# Fitting a nanobody to Psb28

How can a binder cover greasy side chains while satisfying the charges and exposed backbone around them? This site on Psb28, a photosystem II protein from Cyanidioschyzon merolae, sets methionines, leucines and aromatic rings among arginines and glutamates, across a helix, a strand and nearby loops.

Target sequence: MASIQFIQGVDEDIIPTVRLTRSRDGQTGTAVFRFVQPKLLQQQGEITGMYMIDEEGEIVTREVQAKFVNGQPQIIEALYVMKNAQAWERFMRFMNRYAEAKGLSFQRS

Starting nanobody: EVQLVESGGGLVQPGGSLRLSCAASGFTFSYYWMSWVRQAPGKGLEWVAVISHSGKLTDYVDSVKGRFTISRDNAKKSLYLQMNSLRAEDTAVYYCARVLPSFGGGPDPFDVRGQGTLVTVSS

Here is the predicted structure of the unmutated complex.
């Protein structure tokens, strides 16, 4: 159900790490995704963004960068900026659905 | 304002049972994964159990598996912990917590917790 795509119609199966930051007043936030050796590195296609897809539709960020190790792209980082509380709440719904769809337990650190 | 209010703690003998409840308000409860965490005297917070927003996935710290059951009722905006076969080491203040989906990248996965409810297991 919930999925992440870099290339339209192609689900990214690599599970990213995600770091969340929220402003003190709760009105803004950021999420930084890091994908190590994502499947898209073996695909033909133009990367136009990162698409977060669930039953409510799509959330898109264009802030996607490849990180190189030994001259080859090994990591994809994506930045999603949430400019209001509504965007934060929509993103939380996606991430919770995505975590359930992937069978993930939350990190215990 | 987000609020989580725990109840159901008390004094119980080893081998006994308690059921904890948590009433949530100020947010859409059915959108969030929820957790129970506990703090024993003189110790830091310890994760106990987690349940997904739909209730389909649950997980527990090894020391409570088979004895504790986390559940939720989204219509009542309530989270529960059924605690059976209680042991002295389960003595702690138990907190209901809302979970952030940080996937190993965040500093603290629990962004809101209540004031807690005390569970004392003693003969």
């Amino acid at each position: 159900m919930a999925s992440i795509q870099f290339i339209q119609g192609v689900d990214e199966d690599i599970i990213p790490t995600v770091r969340l930051t929220r402003s003190r007043d709760g009105q803004t936030g950021t999420a930084v995704f890091r994908f190590v050796q994502p499947k898209l590195l073996q695909q033909q296609g133009e990367i136009t963004g990162m698409y977060m897809i669930d039953e409510e539709g799509e959330i898109v960020t264009r802030e996607v960068q490849a990180k190189f190790v030994n001259g080859q792209p090994q990591i994809i980082e994506a930045l999603y900026v949430m400019k209001n509380a509504q965007a934060w709440e929509r993103f939380m719904r996606f991430m919770n659905r995505y975590a359930e769809a992937k069978g993930l337990s939350f990190q215990r650190s | 304002e987000v609020q989580l209010v725990e109840s159901g703690g008390g004094l119980v003998q080893p081998g006994g049972s308690l059921r904890l409840s948590c009433a949530a308000s100020g947010f859409t409860f059915s959108y969030y994964w929820m957790s129970w965490v506990r703090q024993a005297p003189g110790k830091g917070l310890e994760w106990v159990a987690v349940i997904s927003h739909s209730g389909k996935l649950t997980d527990y710290v090894d020391s409570v598996k088979g004895r504790f059951t986390i559940s939720r009722d989204n219509a009542k905006k309530s989270l529960y912990l059924q605690m059976n076969s209680l042991r002295a080491e389960d003595t702690a203040v138990y907190y209901c917590a809302r979970v952030l989906p940080s996937f190993g990248g965040g500093p603290d996965p629990f962004d809101v917790r209540g004031q807690g409810t005390l569970v004392t297991v003693s003969s």

All structures and outcomes here are computed predictions, with no measurement of binding. Numbering is sequential along each chain rather than following an antibody scheme. Mutations are always in the binder, whose recognition loops are CDR1, CDR2 and CDR3.

## Trial 1: H53L

Problem: What happens when leucine replaces histidine in CDR2?

Solution: H53L leaves the modelled interaction about the same. Both side chains rest against target R97 and E100, suggesting that the contact does not need histidine's polar ring. The starting design remains the running best.

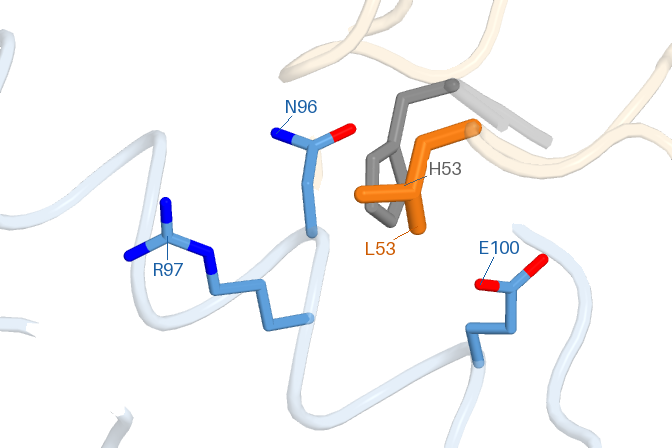
H53L beside target N96, R97 and E100, with the old side chain gray, the new one orange and target residues blue. In every panel, a dashed line is a polar contact in that particular model; some don't hold up in repeat predictions, and the text doesn't count them.

## Trial 2: W33F

Problem: How does a smaller aromatic ring fare in CDR1?

Solution: With W33F, the modelled interaction gets stronger. Phenylalanine keeps tryptophan's contacts with target N96, A99 and E100, trades L104 and S105 for F106, and gives up a hydrogen bond to the N96 backbone. The smaller ring may fit better between helix and loop. This becomes the running best.

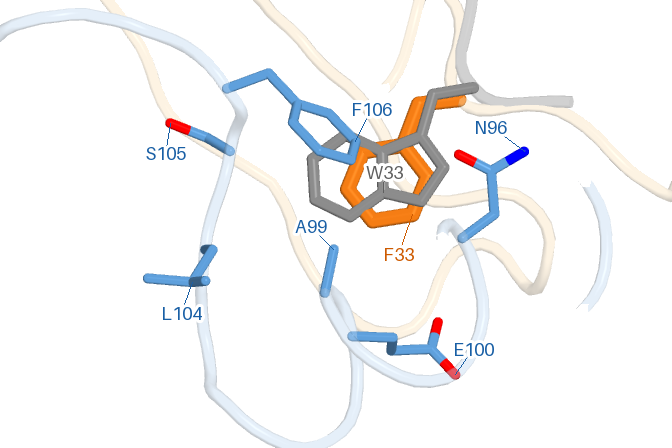
W33F with target N96, A99, E100, L104, S105 and F106.

## Trial 3: Y31E

Problem: What does a negative charge do in place of this CDR1 tyrosine?

Solution: Y31E makes little difference to the modelled interaction. Glutamate still lies against target R93 and adds a salt bridge to it, but the cost of pulling water off the charges may cancel the gain. Tyrosine stays.

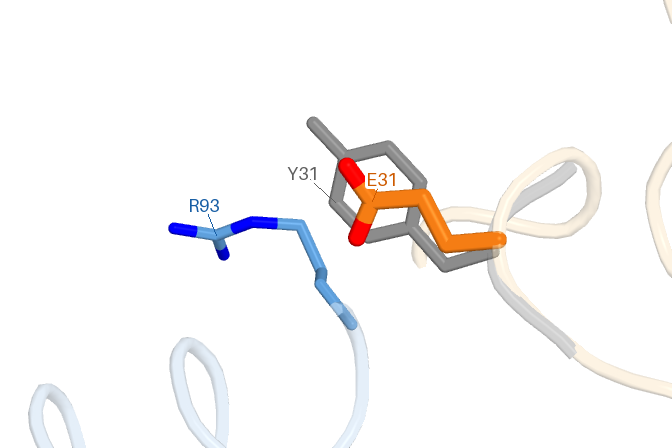
Y31E beside target R93.

## Trial 4: S102A

Problem: What follows from removing a hydroxyl in CDR3?

Solution: The modelled interaction gets weaker with S102A. Alanine still touches target L20 but cannot make serine's hydrogen bond to the target V18 backbone. That bond probably helps hold CDR3 against the strand, and serine is retained.

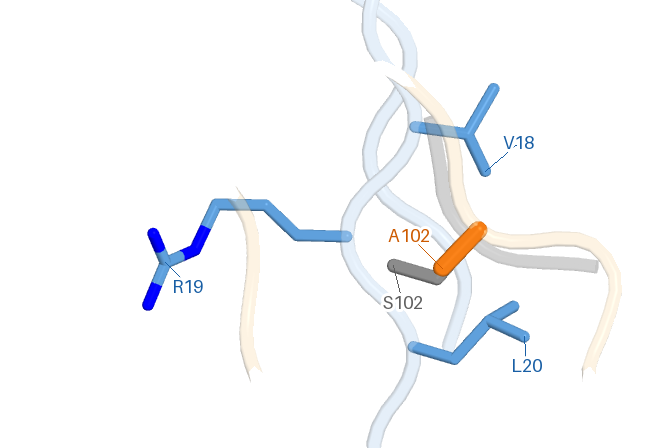
S102A with target V18, R19 and L20.

## Trial 5: G105E

Problem: How does glutamate compare with this CDR3 glycine?

Solution: After G105E, the modelled interaction holds roughly steady. Glycine only grazes target R19, whereas glutamate forms salt bridges with target R19 and R34. Immobilizing these flexible side chains may offset their attraction. The mutation is set aside.

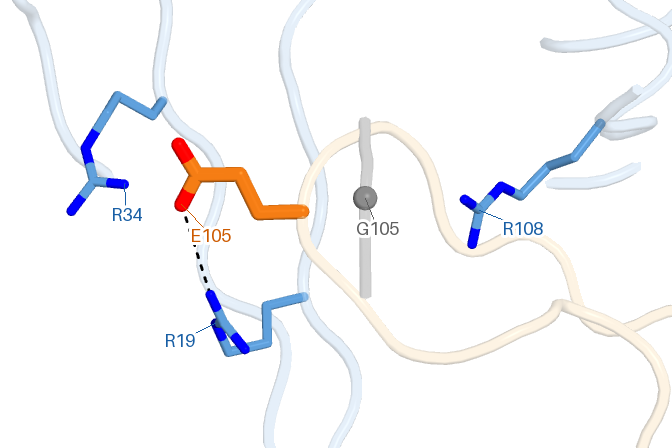
G105E with target R19, R34 and R108.

## Trial 6: P101Y

Problem: What if tyrosine takes the place of this CDR3 proline?

Solution: P101Y makes the modelled interaction far weaker. Proline nestles among target L20, M92, M95 and F106, while the tyrosine variant cannot be placed reliably. A compact, rigid residue may both fit this hydrophobic patch and shape the loop. Proline stays.

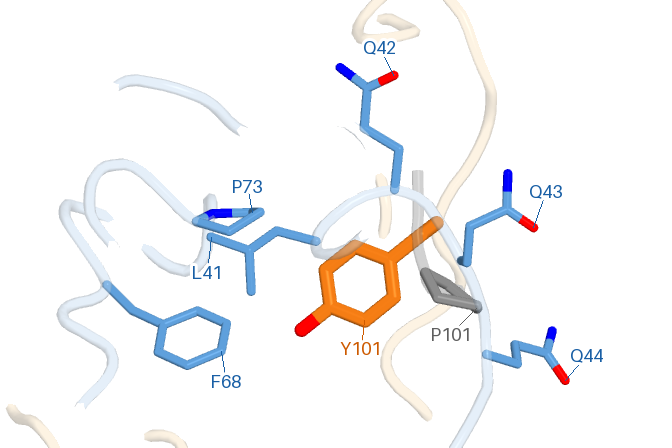
P101Y, with the old binder overlaid on the new pose, and target L41, Q42, Q43, Q44, F68 and P73.

## Trial 7: G105Y

Problem: What does an aromatic side chain do at binder position 105?

Solution: The modelled interaction is essentially unchanged by G105Y. Unlike glycine, tyrosine spreads over target T17, V18 and R19 and hydrogen-bonds to R34. Binder F103 meanwhile loses touch with target I15, though the contacts do not clearly explain the tie. Glycine remains.

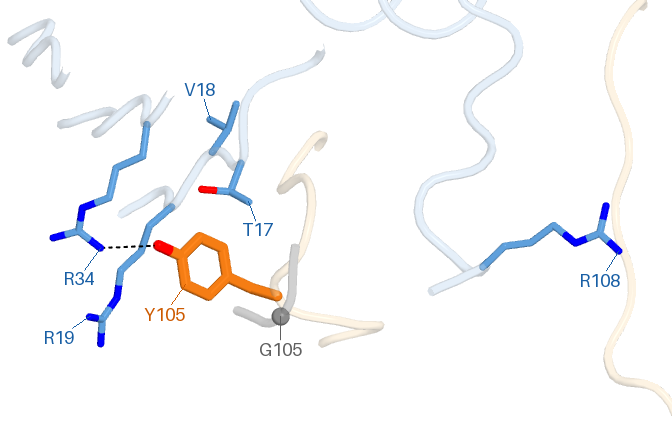
G105Y with target T17, V18, R19, R34 and R108.

## Trial 8: G106E

Problem: How does the neighboring CDR3 position respond to an acid?

Solution: G106E leaves the modelled interaction much as it was. A glancing contact with target R19 becomes a salt bridge, which may be worth little if water already serves that arginine well. The running best is unchanged.

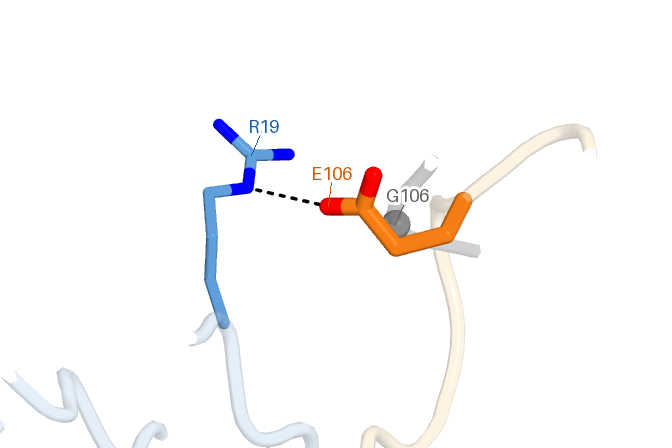
G106E beside target R19.

## Trial 9: V99I

Problem: What comes of adding a carbon to this CDR3 valine?

Solution: No clear change in the modelled interaction follows V99I. Isoleucine leans on target F106 just as valine does, so the smaller residue seems sufficient. Valine is kept.

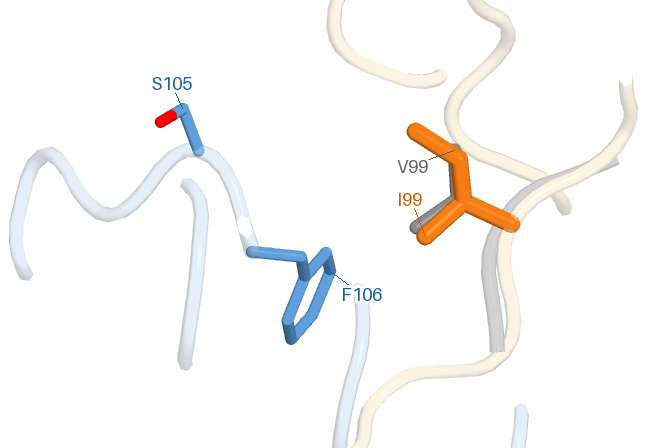
V99I with target S105 and F106.

## Trial 10: F33Y

Problem: What happens when the ring at binder position 33 carries a hydroxyl?

Solution: F33Y makes the modelled interaction slightly stronger. Tyrosine preserves the contacts with target N96, A99, E100 and F106 and adds hydrogen bonds to the backbone of target E100 and L104. The hydroxyl plausibly satisfies polar groups without disturbing the ring's fit. This is the new running best.

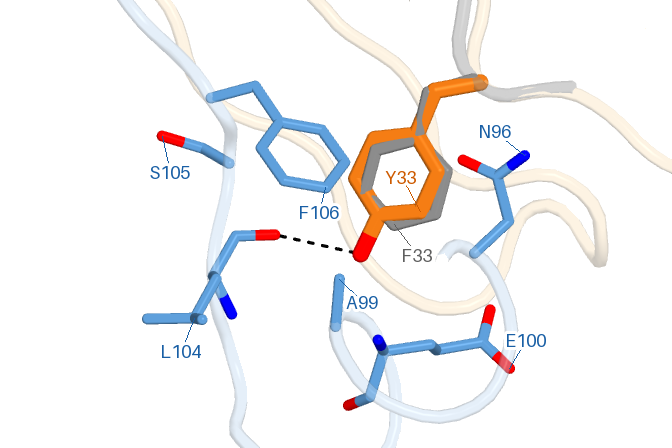
F33Y with target N96, A99, E100, L104, S105 and F106.

## Trial 11: L100F

Problem: How does a bulkier hydrophobic residue fare at this CDR3 position?

Solution: With L100F, the modelled interaction gets weaker. Leucine only brushes target W88 and M92, while phenylalanine presses against both and against L20. However, binder Y31 loses its backbone hydrogen bond to target N96, and binder H53 parts from target R97. The ring may nudge the other loops out of place, and leucine stays.

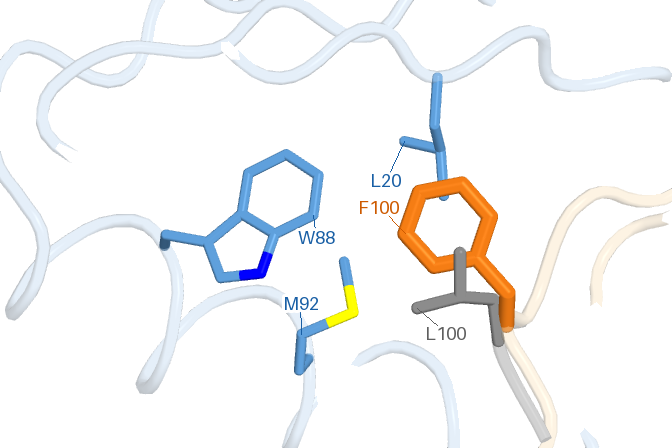
L100F with target L20, W88 and M92.

## Trial 12: Y33N

Problem: What if a small amide replaces the ring at binder position 33?

Solution: The modelled interaction becomes far weaker with Y33N. Tyrosine spans the target's helix and loop, from N96 to F106, whereas the asparagine variant has no dependable predicted position. Asparagine is probably too small to fill that space. Tyrosine is retained.

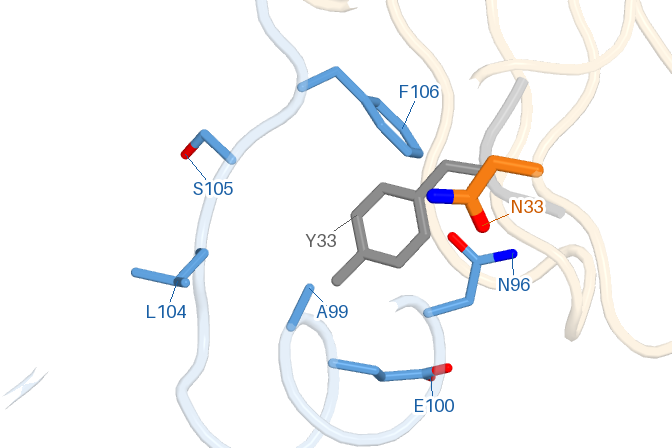
Y33N with target N96, A99, E100, L104, S105 and F106.

## Trial 13: H53L

Problem: How does leucine at position 53 fare in a binder carrying Y33?

Solution: This time H53L makes the modelled interaction stronger. Like histidine, leucine lies against target R97 and E100. Nearby, binder Y33 gains contact with target L104, and the backbones of binder Y33 and S54 gain hydrogen bonds to target N96 and E100, respectively.

Only binder position 33 differs from trial 1, so leucine may help the loops settle when tyrosine, rather than tryptophan, sits there. The running best now carries Y33 and L53.

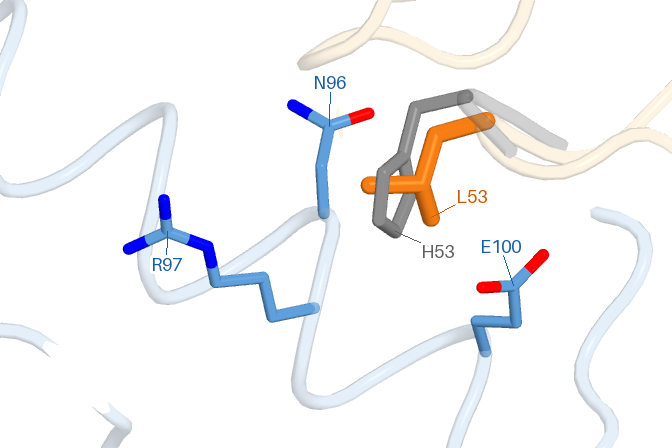
H53L with target N96, R97 and E100.

## Trial 14: G106S

Problem: What does a small, uncharged polar residue do at binder position 106?

Solution: G106S hardly moves the modelled interaction. Serine hydrogen-bonds to target R19 where glycine has no lasting contact, but competition from water may again limit the benefit. Glycine stays.

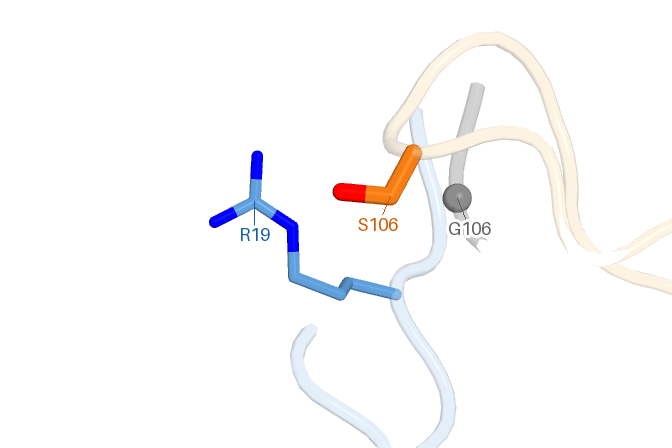
G106S beside target R19.

## Trial 15: Y33S

Problem: How does a hydroxyl without a ring perform at binder position 33?

Solution: Y33S leaves the modelled interaction far weaker. Serine hydrogen-bonds to target N96, but the binder shifts, and tyrosine's packing disappears along with its bonds to the backbone of target A99, E100 and L104. As with asparagine, polarity seems no substitute for the ring's bulk and reach. Tyrosine is kept.

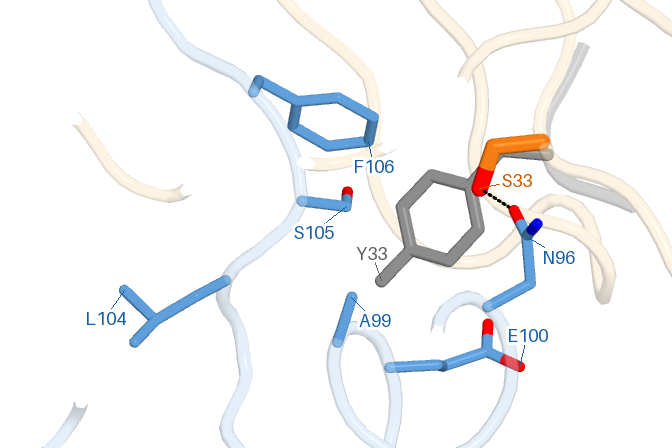
Y33S with target N96, A99, E100, L104, S105 and F106.

## Trial 16: Y31D

Problem: What happens with aspartate at binder position 31?

Solution: The modelled interaction stays about level with Y31D. Aspartate keeps tyrosine's contact with target R93 and forms a salt bridge with target R97. As with glutamate, the pairing may only repay the cost of shedding water. The mutation is not carried forward.

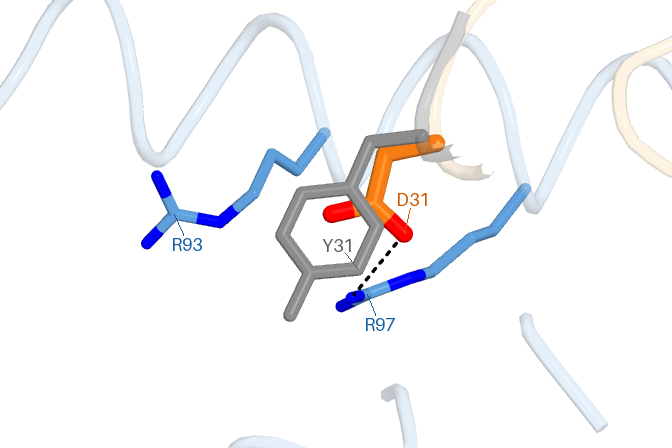
Y31D with target R93 and R97.

## The resulting design: W33Y+H53L

The overall best design comes from trial 13 and differs from the start by W33Y+H53L. Its modelled interaction is far stronger than the starting nanobody's, although the interface is predicted with only moderate confidence.

Final sequence: EVQLVESGGGLVQPGGSLRLSCAASGFTFSYYYMSWVRQAPGKGLEWVAVISLSGKLTDYVDSVKGRFTISRDNAKKSLYLQMNSLRAEDTAVYYCARVLPSFGGGPDPFDVRGQGTLVTVSS

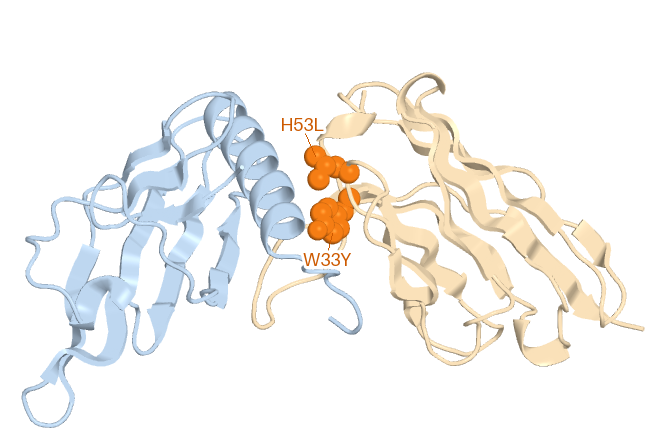
The whole complex, with the target pale blue, the binder pale orange and the W33Y+H53L side chains as orange spheres.

## What this target wants from a binder

The predictions favor an aromatic ring at binder position 33, preferably tyrosine, which packs between the target's helix and loop and bonds to their backbone. Alongside that tyrosine, they favor leucine at binder position 53, against target R97 and E100.

In CDR3, they favor compact P101 on the hydrophobic patch around target M92 and M95, and the S102 hydroxyl at the target V18 backbone. Binder F103 also packs broadly, and binder S52 and S54 hydrogen-bond to target E100, though no trial tests these positions.

The predictions disfavor small polar residues at binder position 33 and bulky rings at 100 or 101. Extra salt bridges or hydrogen bonds from binder positions 31, 105 and 106 to the target's arginines bring no clear predicted gain. What the predictions favor is well-fitted packing combined with hydrogen bonds to the target's backbone.